Researcher: The target is an SH3 domain-containing protein from a Syntrophomonadaceae bacterium: MLFKVMVVEKAAVVVKQKNGGGSVSSKTTYIPPGTMLEVYGYANSEQTRFVAWNEQWSSTFFTVSITDCRPAY

The starting design is a 93-residue minibinder: SYLLKDGSLTIRFYRKNEKGRIEYYRMVISDKKKIIINRLLRGSPDKITYYIFLKKDGTVDRFLEVNGKLRKISLKDLSPFADIVKRALNFLQ

In silico complex, binder last:
């Protein structure tokens, strides 16, 4: 983990869920303000999106706009 | 840097290395219990690929390929991105 951020605007993200048979499904969901995310890097060279993780929302990494987040303590 | 079909997942991430240079990694998490990481080094012609296999007994085999030459490696050899690999392995389990 590089650092943590907090969602400050409702963040629309594509999350992945692992099904019981080992298959993976995905859906667009909204991560509410106040949610803490672990950041592992940037998703693009423009550095406009984080590669983030939070097990309560996704089984794996997802991307989120940096403008939907602020630094967390 | 998001999921493709077939339960395979491709993630691209950019990180600052120990020398302050931006490196990027392309990681593929396969439905066949395999993680492939391409490491792209700025200013280097080297092709660097990591292969990580999660076996049925829960043990992990790790390999490094540099310019077509493959060797077995340990967890220590995955620093500085061992944290990403841990999260990806938990997903495969």
């Amino acid at each position: 983990m590089l650092f943590k951020v907090m969602v400050v605007e409702k963040a629309a993200v594509v999350v992945k869920q692992k099904n019981g048979g080992g298959s993976v499904s995905s859906k667009t969901t909204y991560i509410p303000p106040g949610t803490m995310l672990e950041v592992y890097g940037y998703a693009n060279s423009e550095q406009t999106r984080f590669v983030a993780w939070n097990e309560q929302w996704s089984s794996t990494f997802f991307t989120v706009s940096i403008t939907d987040c602020r630094p967390a303590y | 840097s998001y999921l493709l079909k077939d339960g395979s997942l491709t993630i691209r991430f950019y990180r600052k290395n120990e020398k302050g240079r931006i490196e990027y990694y392309r990681m593929v998490i396969s439905d066949k219990k395999k993680i492939i990481i391409n490491r792209l080094l700025r200013g280097s012609p080297d092709k660097i690929t990591y292969y990580i296999f999660l076996k049925k007994d829960g043990t992990v085999d790790r390999f490094l390929e540099v310019n077509g030459k493959l060797r077995k490696i340990s967890l220590k050899d995955l620093s500085p991105f061992a944290d990403i690999v841990k999260r990806a392995l938990n997903f495969l389990q």

Where do they meet?

Modeller: The binder's second strand pairs with target Tyr42, while its second helix lies against target Tyr40, Trp53 and Phe61, with Glu38 and Lys18 nearby. All structures and outcomes here are computed, not measured.

Researcher: Take the binder edits p.Gly7Tyr, p.Tyr14Ala and p.Ile84Ala. Gly7 has no steady contact, Tyr14 pairs backbones with target Tyr42 and packs along Tyr42 to Ser45, and Ile84 touches target Tyr40 and Phe61. Does this variant hold on as well as before?

Modeller: No, it is predicted to hold far less well. No reliable complex emerges, perhaps because both alanines remove packing surface.

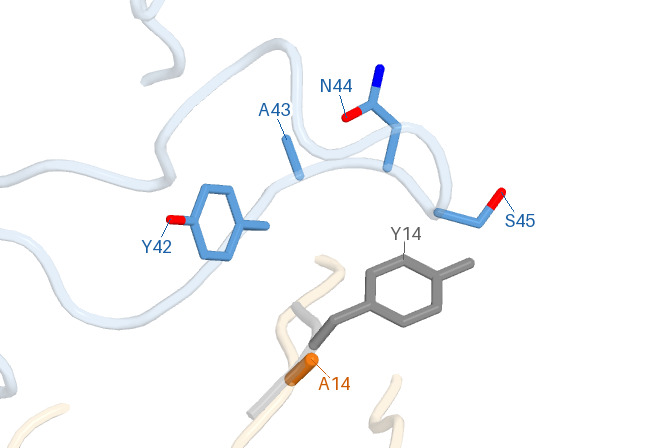
Binder edit p.Tyr14Ala on the earlier pose near Tyr42 to Ser45, with the old side chain gray, the new orange and target residues blue. These views use one predicted model apiece and draw its polar contacts as dashes; the text goes by what most predictions agree on, which may be fewer bonds.

Researcher: Comment on p.Arg12Tyr, p.Tyr14Phe and p.Asp57Asn. Arg12 grazes target Tyr42, Ala43 and Val51, Tyr14 holds the strand pairing, and Asp57 makes no contact.

Modeller: They disfavour predicted binding. Tyr12 takes over Tyr14's contacts, Phe14 moves to target Leu2, and binder Arg15 loses its hold, suggesting that the strand slips out of register.

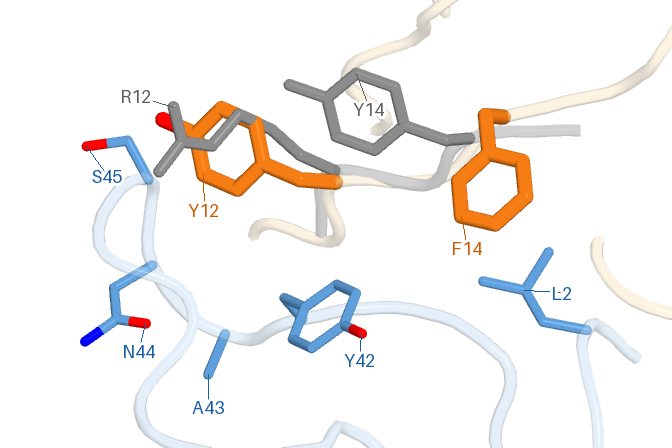
p.Tyr14Phe and p.Arg12Tyr near target Leu2 and Tyr42 to Ser45, with the old binder on the new pose.

Researcher: Do p.Tyr14Phe, p.Arg87Glu and p.Ala88Gly weaken or strengthen binding? Tyr14 lies along target Tyr42, and Ala88 brushes Phe61. Arg87 forms a salt bridge with target Glu38, hydrogen-bonds to Tyr40 and packs against Tyr40, Trp53 and Phe61.

Modeller: They greatly weaken predicted binding, leaving no dependable pose. Glu87 may repel target Glu38, and glycine may loosen the helix.

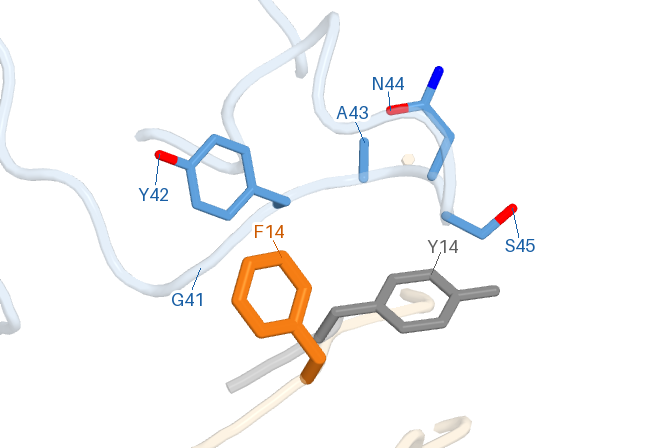
p.Tyr14Phe on the earlier pose, beside target Gly41 to Ser45.

Researcher: Leu9 touches target Thr60, Met27 touches Phe61, and Leu92's backbone bonds to Lys18. Does the grip survive p.Leu9Ile, p.Met27Ile and p.Leu92Glu?

Modeller: The predicted grip is weaker. Ile9 keeps Thr60, but Ile27 and Glu92 lose contact, and binder Phe91 leaves target Val24. Those losses may add up.

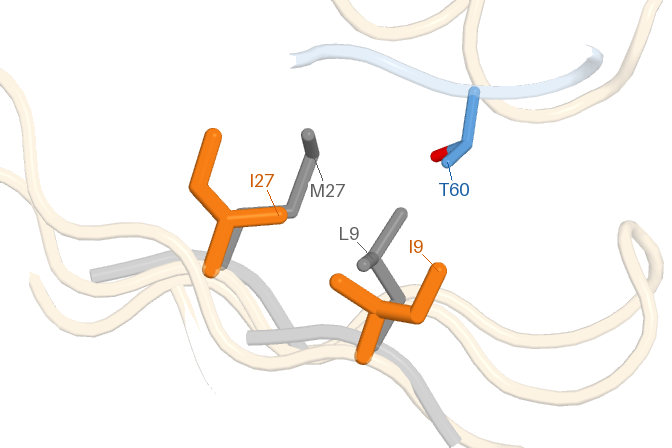
p.Leu9Ile and p.Met27Ile near target Thr60, with the old binder on the new pose.

Researcher: Are p.Gly7Met, p.Arg12Lys and p.Phe13Trp favourable? Gly7 is free, Arg12 skims the target around Tyr42, and Phe13 rests on target Val51.

Modeller: They strongly disfavour predicted binding. The binder finds no clear placement, possibly because tryptophan crowds the strand.

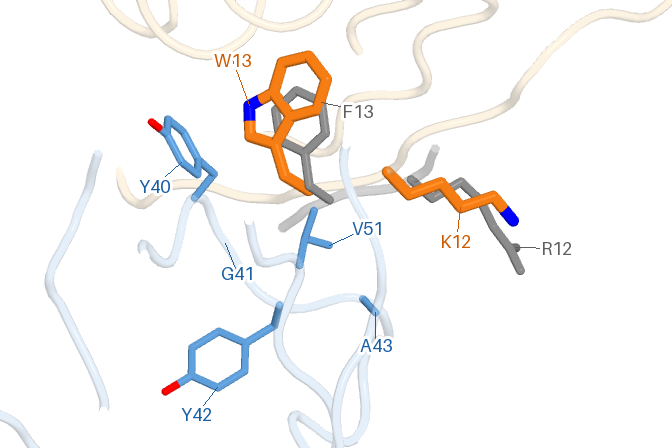
p.Phe13Trp and p.Arg12Lys on the earlier pose, near target Tyr40 to Ala43 and Val51.

Researcher: Is binding weaker or stronger with p.Lys16Arg, p.Tyr24Ser and p.Leu75Glu? None of the old residues steadily touches the target.

Modeller: Stronger, by prediction, and this becomes the parent sequence. The new residues make no contact either, but the pose shifts. Binder Ile29 gains target Phe61, while Phe91 trades Val24 and its Lys18 bond for Trp53 and Phe61. Any benefit seems indirect, and these contacts vary between predictions.

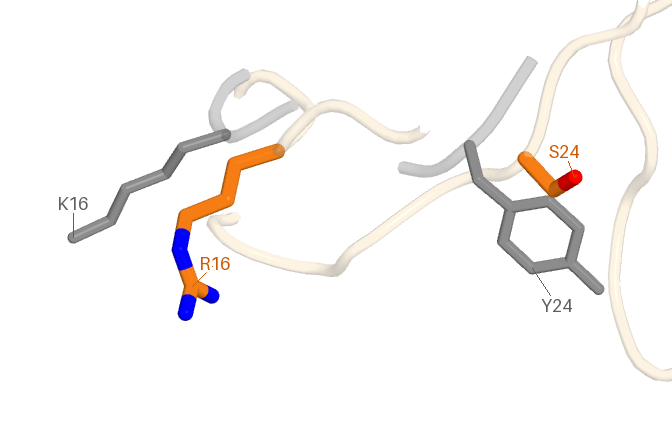
p.Lys16Arg and p.Tyr24Ser, with no target residue close enough to draw.

Researcher: Does the binder hold on as well with p.Phe63Tyr, p.Ser74Pro and p.Lys76Ser, also at positions without contacts?

Modeller: Yes, even better in the model, so this is the new parent sequence. The contacts don't explain it, though proline might stiffen its loop.

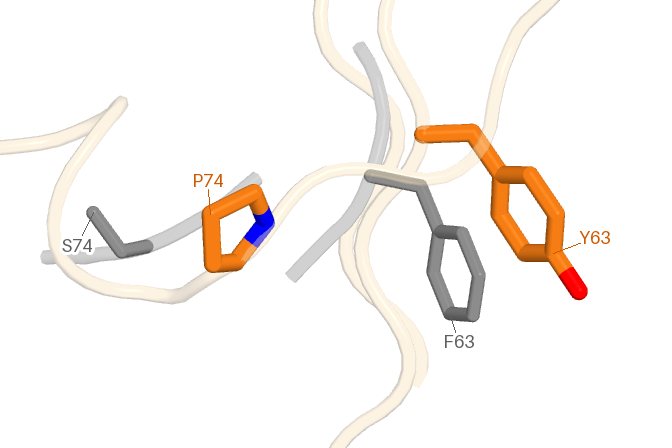
p.Phe63Tyr and p.Ser74Pro, with no target residue within drawing range.

Researcher: Comment on p.Tyr14Phe, p.Asp31Lys and p.Ile84Val. Tyr14 pairs with target Tyr42, Asp31 is free, and Ile84 meets target Tyr40 and Phe61.

Modeller: They disfavour predicted binding. Phe14 and Val84 keep the same partners, and the binder's N-terminal end gains target Lys16 and Lys18. The lost hydroxyl or smaller valine could matter, but the contacts give no clear reason.

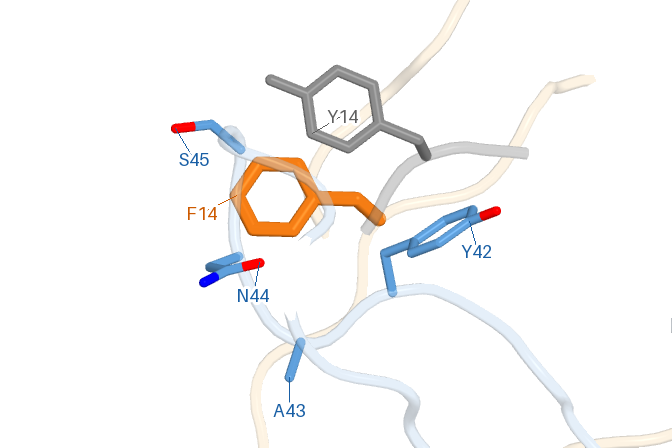
p.Tyr14Phe beside target Tyr42 to Ser45.

Researcher: Do p.Arg15Glu, p.Met27Pro and p.Ile29Lys weaken or strengthen it? Arg15 touches target Leu2 and bonds to Tyr40's backbone, Met27 meets Phe61, and Ile29 grazes Thr60.

Modeller: Predicted binding weakens sharply, with no credible pose. Glutamate cannot donate arginine's hydrogen bond, and proline probably disrupts its strand.

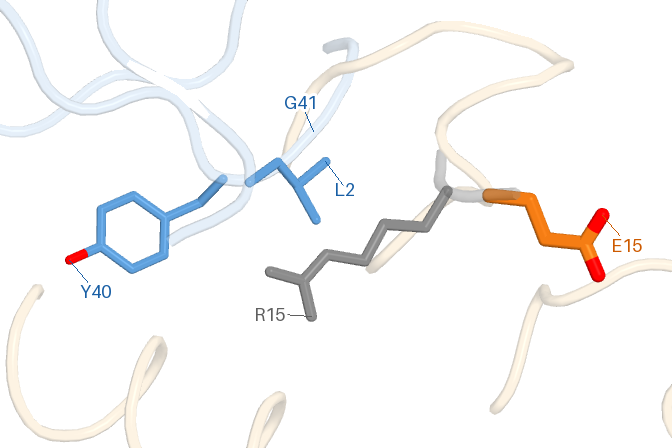
p.Arg15Glu on the earlier pose, near target Leu2, Tyr40 and Gly41.

Researcher: Ile22 brushes target Gln47, Arg87 links Glu38 and the aromatic patch, and Gln93's backbone bonds to Lys18. Does a variant with p.Ile22His, p.Arg87Phe and p.Gln93Asn hold as well?

Modeller: No, its modelled hold is far poorer. No convincing complex forms, perhaps because phenylalanine offers neither Glu38 nor Tyr40 a polar partner.

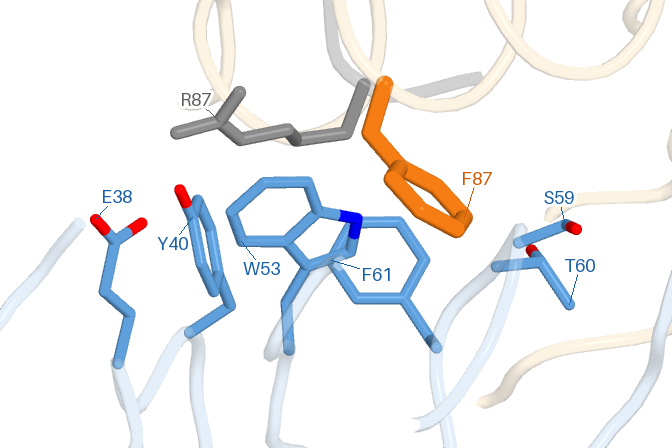
p.Arg87Phe on the earlier pose, among target Glu38, Tyr40, Trp53 and Ser59 to Phe61.

Researcher: Do p.Ile11Leu, p.Asp83Glu and p.Arg87Gln favour binding? Ile11 touches target Phe61, Asp83 bonds to Met1's backbone and touches Tyr40, and Arg87 reaches Glu38 and the aromatics.

Modeller: Predicted binding is about level, and the parent sequence stays. Gln87 loses the salt bridge but keeps the Tyr40 bond and aromatic packing. Leu11 adds target Val51, and Glu83 keeps its bond while packing on Met1 and Leu2. Binder Arg15 and Met27 lose their contacts. The salt bridge looks dispensable here, though the gains may compensate.

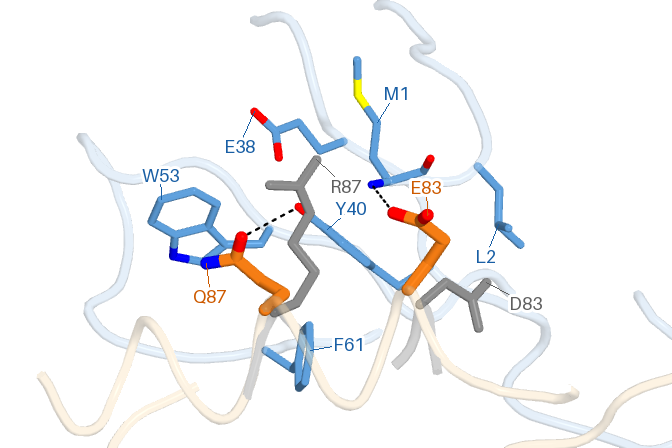
p.Arg87Gln and p.Asp83Glu near target Met1, Glu38, Tyr40, Trp53 and Phe61, with the old binder on the new pose.

Researcher: Weaker or stronger with p.Phe13Tyr, p.Arg15Gln and p.Arg87Met? Phe13 sits on target Val51, and both arginines bond to target Tyr40.

Modeller: Much weaker in the prediction, with no settled pose. Methionine cannot replace the hydrogen bond that glutamine preserved at 87, although either strand edit could be responsible.

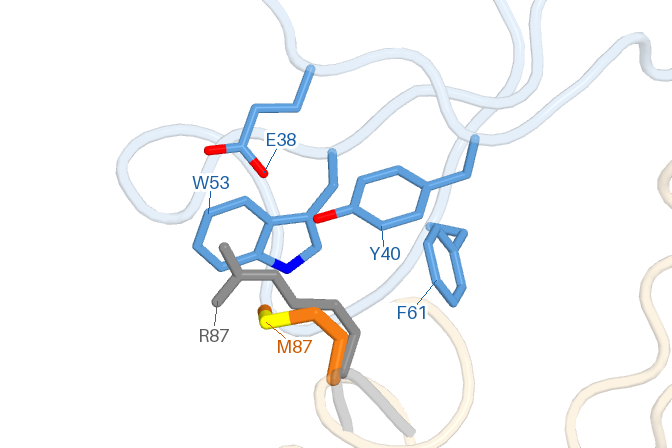
p.Arg87Met on the earlier pose, near target Glu38, Tyr40, Trp53 and Phe61.

Researcher: Is the hold maintained with p.Ile11Val, p.Arg15Lys and p.Ile29Val? Ile11 meets target Phe61, Arg15 meets Leu2 and Tyr40, and Ile29 skims Thr60.

Modeller: No, it is predicted to slacken. The pose shifts, Val11 touches Val51 and Phe61, and Val29 touches nothing. Lys15 only grazes Leu2 and loses the Tyr40 bond, so positive charge alone may not replace arginine.

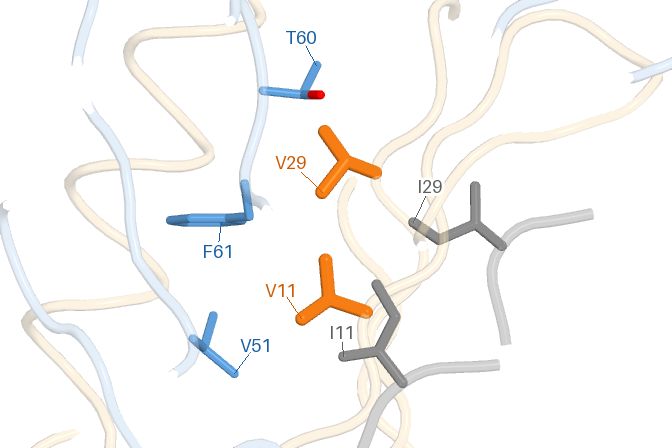
p.Ile11Val and p.Ile29Val near target Val51, Thr60 and Phe61.

Researcher: Comment on p.Ile29Gln, p.Ile84Trp and p.Phe91Leu. Ile29 grazes target Thr60, and Ile84 touches Tyr40 and Phe61. Phe91 lies against Val24, Ser59 and Thr60, its backbone bonding to Lys18.

Modeller: They heavily disfavour computed binding, and no trustworthy pose remains. Tryptophan may overfill its space while leucine covers less surface.

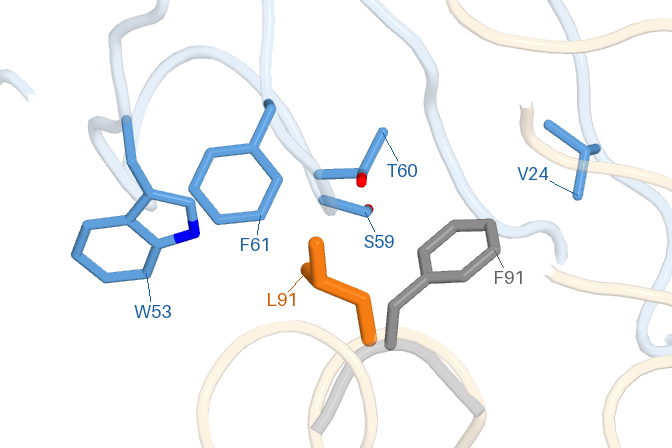
p.Phe91Leu on the earlier pose, near target Val24, Trp53 and Ser59 to Phe61.

Researcher: Do p.Leu4Gly, p.Glu18Ser and p.Ser79Ala weaken or strengthen binding? All replace residues without steady contacts.

Modeller: They strengthen predicted binding and pass into the parent sequence. No contacts appear to account for this, although alanine generally suits a helix such as the one at 79.

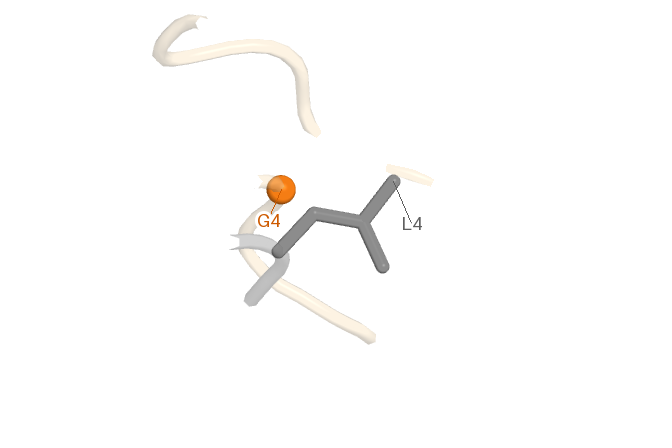
p.Leu4Gly, with no target residue near enough to show.

Researcher: Does it hold as well with p.Arg12Tyr, p.Tyr14Pro and p.Ile37Thr? Arg12 grazes target Tyr42, Tyr14 pairs with it, and Ile37 is free.

Modeller: No, far less well by prediction. Tyr12 again takes the pairing, Pro14 merely touches Tyr42, and binder Leu9 and Ile11 lose their usual partners. Proline lacks a backbone NH, which may encourage the slip.

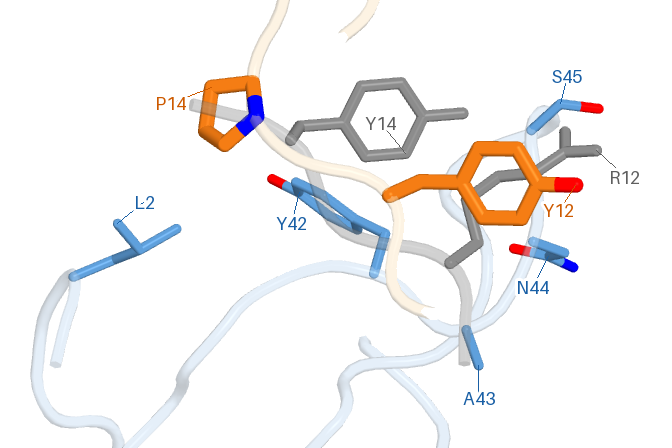
p.Tyr14Pro and p.Arg12Tyr near target Leu2 and Tyr42 to Ser45, with the old binder on the new pose.

Researcher: Which design is best overall?

Modeller: It carries p.Lys16Arg, p.Tyr24Ser and p.Leu75Glu, then p.Phe63Tyr, p.Ser74Pro and p.Lys76Ser, then p.Leu4Gly, p.Glu18Ser and p.Ser79Ala. It has a confidently modelled interface and is predicted to bind far better than the start: SYLGKDGSLTIRFYRRNSKGRIESYRMVISDKKKIIINRLLRGSPDKITYYIFLKKDGTVDRYLEVNGKLRKIPESDLAPFADIVKRALNFLQ

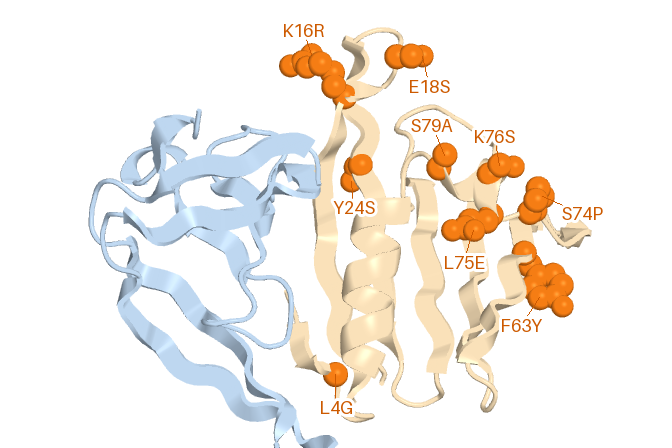
The final complex, with the target pale blue, the binder pale orange and changed side chains as orange spheres.

Researcher: What does this target want from a binder?

Modeller: The predictions favour a strand held in register, with binder Tyr14 paired to target Tyr42 and Arg15 reaching Tyr40's backbone. The target's aromatic patch suits medium hydrophobic side chains at binder positions 11, 27 and 84, and a hydrogen-bonding arginine or glutamine at 87. An acidic residue at 83 meets target Met1, while Leu9 and Phe91 cover Thr60.

They argue against tyrosine at 12, larger rings at 13, proline in the contacting strands, a very small or bulky residue at 84, and an acidic or nonpolar one at 87. Because edits came in groups, each preference is an inference. Every predicted gain came from keeping the contacting residues and editing elsewhere.